A phenylalanine in a loop of the target, a bacterial DUF1874 domain-containing protein, lies at one side of the binding site, and the starting 85-residue minibinder lays a loop of its own against it. Nearby, the binder's first strand pairs with a target strand in which isoleucines are flanked by arginines. All structures and effects on binding described here come from prediction, and none from a laboratory test.

Target: MTIYISNAFSLSMVPERAIIRTRPVNLPAIARKLGNPVSIVGHADTAAVFSAILGIPIANNRVSISLIPTDTLYVGQLTGGRLPEGATSLPEGFEIRWILVTIEEGK

Starting binder: SEEEEEFLVFKHKGSKLALVIYPEKKSIFVNEVGEEFPFPKPPYDLKEIEEVLEELRKDIKEYKDNPEFVEFLKEMVEAIEKEVL

Modelled complex:
Amino acid sequence: MTIYISNAFSLSMVPERAIIRTRPVNLPAIARKLGNPVSIVGHADTAAVFSAILGIPIANNRVSISLIPTDTLYVGQLTGGRLPEGATSLPEGFEIRWILVTIEEGK
Amino acid sequence: SEEEEEFLVFKHKGSKLALVIYPEKKSIFVNEVGEEFPFPKPPYDLKEIEEVLEELRKDIKEYKDNPEFVEFLKEMVEAIEKEVL
């Protein structure tokens, strides 16, 4: 069982036949209770902003993953534009949607 | 509502294409596997879905010389009929 935190989701992360479940989540409210989540956030500025919002260290760690049914993925969708270079906090006018993603293998 | 959503994924091994089905919304779309997945739902409705089905059935006949692709097209038709219609 692994808990991932990412800034994006793609179908490369799931089996060829999959059932995907998603729901909105208040990740900042529960982040300190996740234990040791694995970051797959691929940009330093995004990782720094996520760290500040979630109150836990989120590394810049661009890796490919394959989810299995026991895994959990939290996706932070940034809206409002492109983060300024070197950003370490969420600028005014930017929002993050936090989405819980879980999977099952399909037939 | 704004609670849990469920969708089904059918990836095609021979291409970067995947069929995505939202059964509760009666919606489908085709996604490229390596692209960022667009939350929320795809743009199709039932009328567009039936037109898509008709085009898929025509493609099955047209591409009969490519059996791997035809198998994927048939799986897409079956999945849409089972989950949406």

Each step makes one edit to the reference, the best design up to that point, and is compared with it.

## Step 1: F39L

Binder loop residue F39 rests against target F9, T22, Q77, I99 and V101. F39L comes out about level in the prediction and is not kept. Leucine retains F9, T22 and I99, loses V101, and hydrogen-bonds to Q77 through its backbone. This largely hydrophobic patch apparently does not require an aromatic ring.

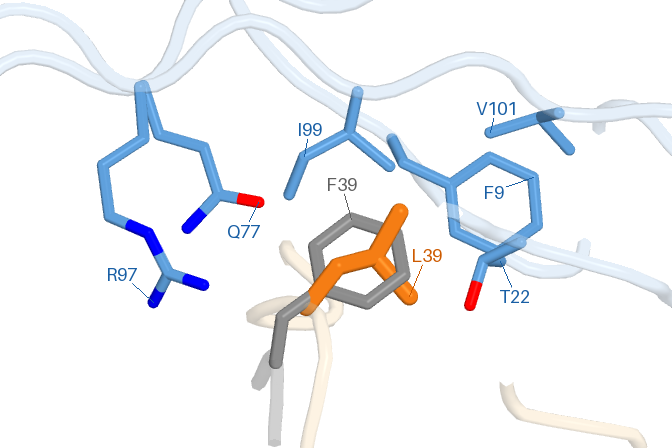
F39L near target F9, T22, I99 and V101, with the old side chain gray, the new one orange and target residues blue, as in all close-ups. Here and below, any dashes link polar atoms that lie close in one sampled model; the text goes by what most predictions agree on, which may be fewer bonds.

## Step 2: E3L

E3, near the binder's N-terminus, only grazes target T22, R23 and P24. With E3L the design comes out ahead in the prediction and becomes the reference. Leucine settles against P24, whose nonpolar ring probably suits it better than a carboxylate. Elsewhere, binder K11 gains contact with target L11, and the F39 backbone bonds to target R97.

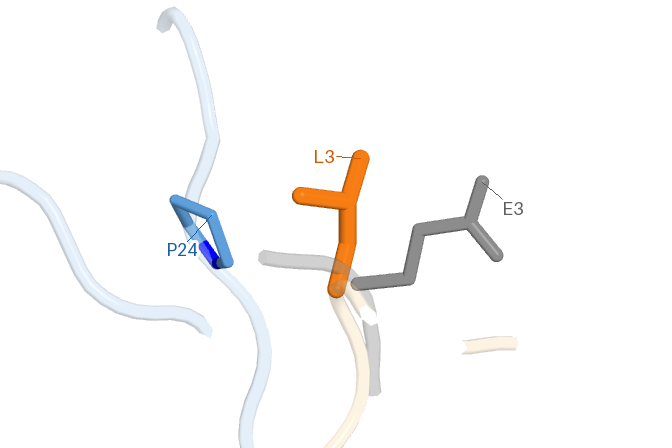
E3L beside target P24.

## Step 3: F72R

F72, in the binder's second helix, lightly brushes target R17. The prediction puts F72R far behind. The new arginine brings its positive charge close to R17, so repulsion is a likely cause.

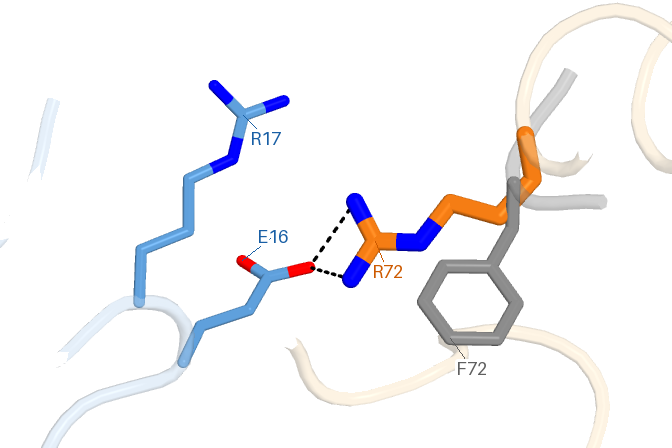
F72R with target E16 and R17.

## Step 4: L53V

L53 lies in the binder's first helix and has no consistent contact with the target. L53V draws level in the prediction and is not adopted. Valine is equally out of reach, and the smaller side chain seems tolerated.

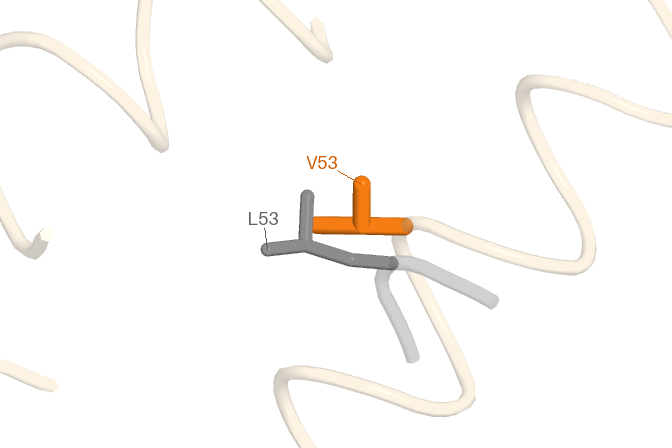
L53V, with no target residue near enough to draw.

## Step 5: F39I

In the reference, binder F39 contacts target F9, T22 and I99, and its backbone bonds to Q77 and R97. F39I comes out behind in the prediction. Isoleucine keeps the side-chain contacts and adds V75, but loses the R97 bond. Since leucine was tolerated without that bond, shape is a likelier cause: branching next to the backbone may fit this loop poorly.

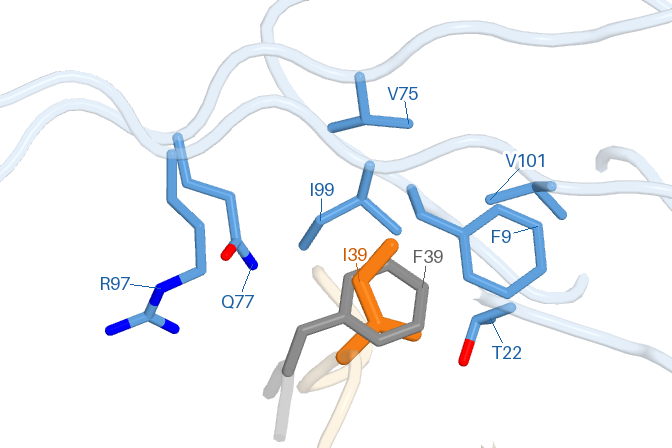
F39I among target F9, T22, V75, Q77, R97, I99 and V101.

## Step 6: E36W

Binder loop residue E36 lies against target A8. E36W makes no clear difference in the prediction, and glutamate stays. Tryptophan spreads over A8, F9 and S10, while binder K11 and F72 gain contacts with target P15 and R17, respectively. Touching more of the target does not necessarily improve a design.

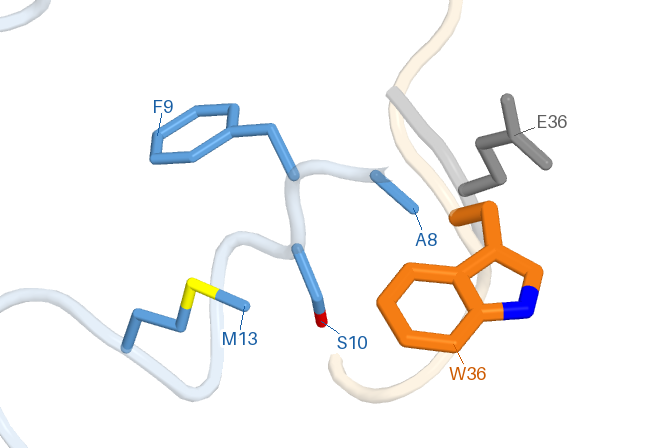
E36W near target A8, F9, S10 and M13.

## Step 7: E6H

E6, on the binder's first strand, contacts target I19 and forms a salt bridge with R21. E6H comes out ahead in the prediction and joins E3L in the reference. Histidine gives up the salt bridge but still lies against both residues, and its flat, polar ring may suit a surface of isoleucine and arginine. Binder K13 also gains a backbone hydrogen bond to target E16, and F72 settles against R17.

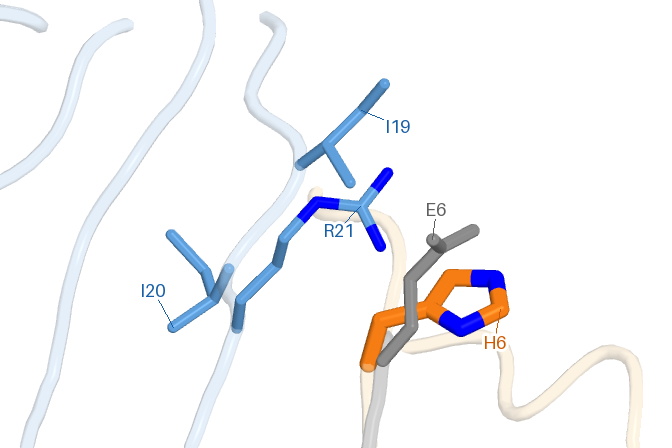
E6H with target I19, I20 and R21.

## Step 8: E4A

E4, just before the binder's first strand, makes only glancing contact with target R21, T22 and R23. E4A falls far behind in the prediction, and the binder can no longer be placed reliably. Such light contacts do not explain the loss, though a negative charge near these arginines may matter.

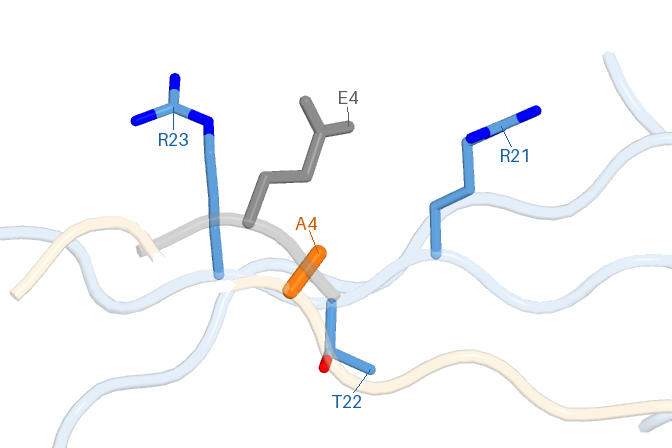
E4A near target R21, T22 and R23.

## Step 9: H6F

Binder H6 lies across target I19 and R21. H6F comes out far behind in the prediction, with no dependable binding arrangement. Both glutamate and histidine work here, which suggests that the position needs some polarity and that a ring alone is insufficient.

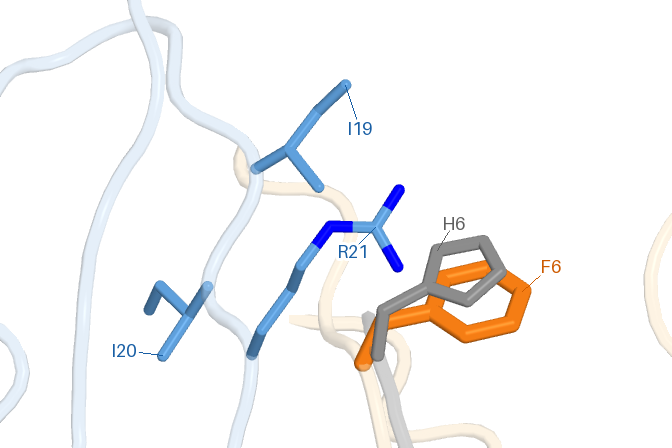
H6F with target I19, I20 and R21.

## Step 10: E35M

Binder loop residue E35 just skims target F9 and S10. The prediction leaves E35M far behind. Methionine finds no lasting contact, binder V33 loses its backbone bond and side-chain contact with target S12, and K13 loses its bond to E16. Glutamate may help hold the loop in a shape that fits the target.

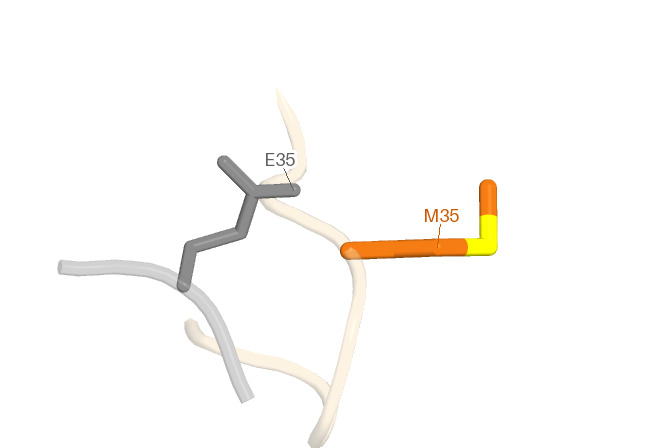
E35M, with the old binder laid onto the new pose and no target residue near enough to draw.

## Step 11: F37V

Binder loop residue F37 forms a backbone hydrogen bond with target F9 and presses its ring against F9 and L11. F37V lands far behind in the prediction, and the binder's placement becomes uncertain. Valine is probably too short to cover this hydrophobic surface.

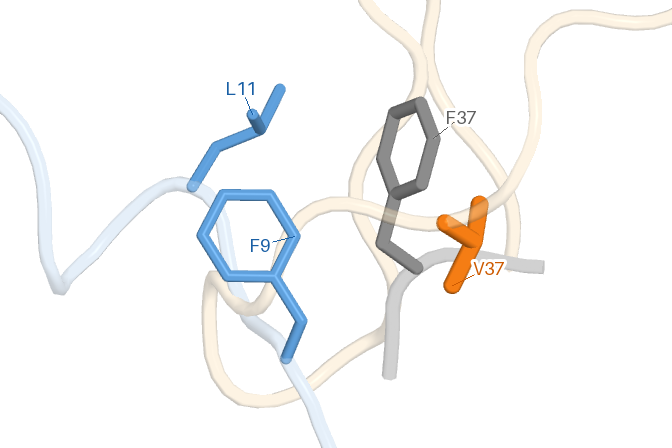
F37V near target F9 and L11, with the variant laid onto the earlier design's pose.

## Step 12: V9Y

V9, on the binder's first strand, nestles against target L11 and I20 and pairs its backbone with A18. V9Y comes out far behind in the prediction, which yields no trustworthy complex. Tyrosine is likely too bulky for this space and may force the strands apart.

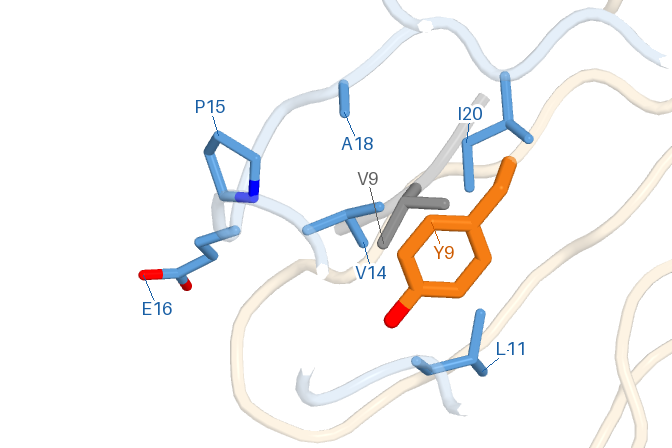
V9Y among target L11, V14, P15, E16, A18 and I20.

## Step 13: P40D

Binder loop residue P40 has only marginal contact with target Q77 and R97. P40D moves ahead in the prediction and is carried forward with E3L and E6H. Aspartate forms a salt bridge with R97, the likely source of the gain, and binder E4 now forms one with R21. Neighboring F39 gains target V101 while losing T22 and its bond to Q77.

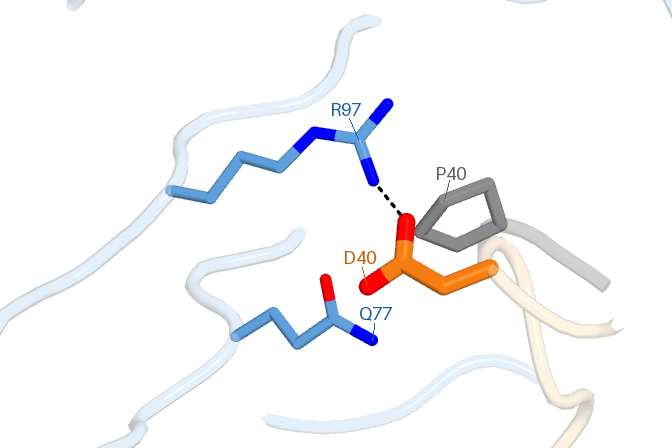
P40D with target Q77 and R97.

## Step 14: V33I

Binder loop residue V33 touches target S12 and shares a backbone hydrogen bond with it. V33I comes out about even in the prediction, so valine remains. Isoleucine preserves both interactions and also reaches L11, suggesting room for a little more bulk but no benefit from it.

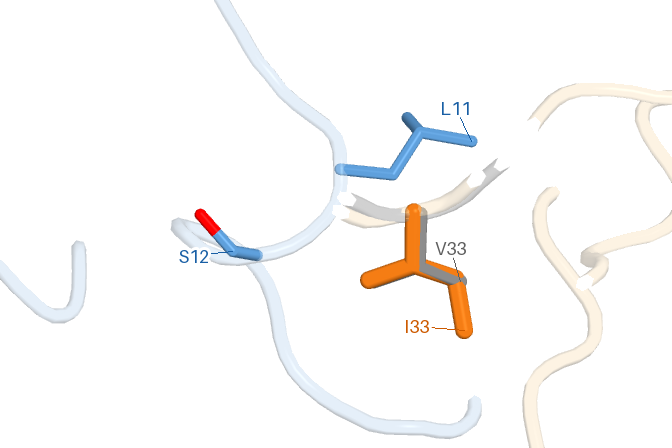
V33I beside target L11 and S12.

## Step 15: H12R

H12, in the loop after the binder's first strand, has only faint contact with target E16. H12R comes out behind in the prediction. Despite its opposite charge, arginine forms no salt bridge and stays just as loosely associated with E16. The contacts do not account for the decline.

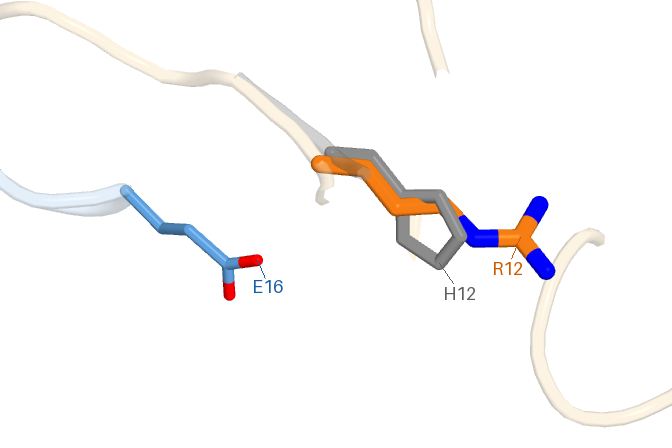
H12R near target E16.

## Step 16: K11P

Binder loop residue K11 hydrogen-bonds to the backbone of target L11 and V14, lies against E16, and bonds through its own backbone to E16 and R17. K11P trails far behind in the prediction, with no credible placement of the binder. Proline lacks both the side-chain amine and the backbone NH, so it probably dismantles much of this network.

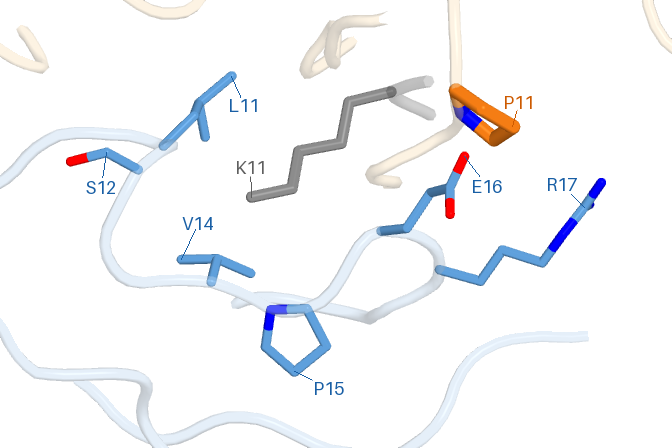
K11P among target L11, S12, V14, P15, E16 and R17.

## Step 17: F7V

F7, on the binder's first strand, meets target I20 through both backbone and side chain. The prediction places F7V behind. Valine keeps both interactions, but binder L3 loses target P24, while V9, K11 and F39 gain A18, P15 and T22, respectively. The larger ring may fill the interface better and keep the strand seated.

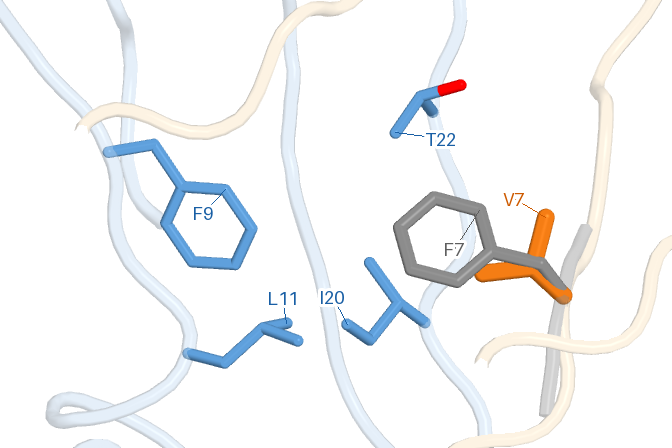
F7V with target F9, L11, I20 and T22.

## Step 18: E5V

E5, at the start of the binder's first strand, pairs its backbone with target T22. E5V comes out far behind in the prediction. Valine bonds to I20 instead, binder L3 loses P24, and K11 and K13 lose their backbone bonds to R17 and E16. The strand pairing appears to have slipped, although the contacts do not show why valine causes this.

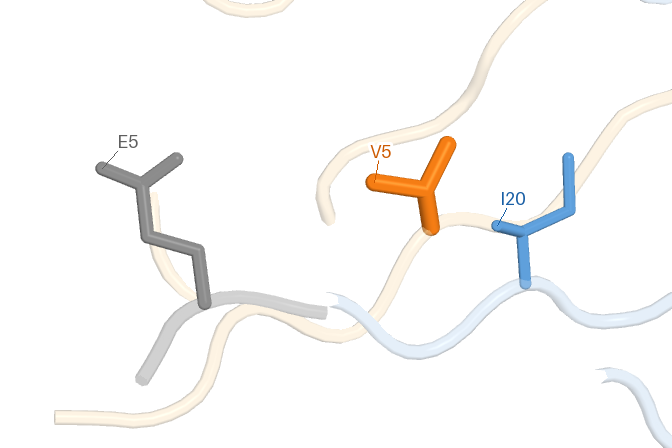
E5V near target I20, with the old binder laid onto the new pose.

## The resulting design

The best design carries E3L, E6H and P40D. It comes out far ahead of the starting binder in the prediction, and its interface is modelled with confidence.

Final binder: SELEEHFLVFKHKGSKLALVIYPEKKSIFVNEVGEEFPFDKPPYDLKEIEEVLEELRKDIKEYKDNPEFVEFLKEMVEAIEKEVL

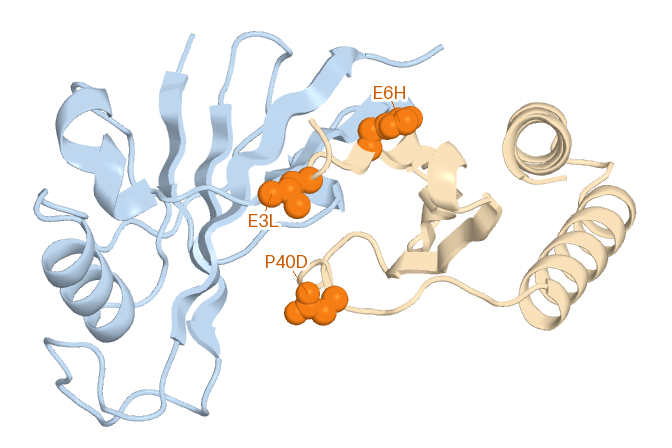
The whole final complex, with the target pale blue, the binder pale orange and side chains that differ from the start as orange spheres.

## What the target asks of a binder

The predictions favor a binder strand whose backbone pairs with target T22, I20 and A18 through positions 5, 7 and 9. Along it they prefer glutamate at 5, polar histidine at 6, a large hydrophobic side chain at 7 and a compact one at 9. Leucine at 3 covers target P24, and lysine at 11 anchors the strand's far end to the target backbone.

In the binder's loop from 33 to 40, they favor phenylalanine at 37 against target F9 and L11, phenylalanine or leucine at 39 against F9 and I99, and valine or isoleucine at 33. Acidic residues suit the target's arginines, with binder E4 facing R21, D40 facing R97 and the unedited E75 facing R17.

The predictions argue against positive charge near target R17, arginine at binder position 12, proline at 11, phenylalanine at 6, bulk at 9, valine at 5, 7 or 37, and isoleucine at 39. They also favor keeping E4 and E35, which hardly touched the target when edited yet proved costly to replace.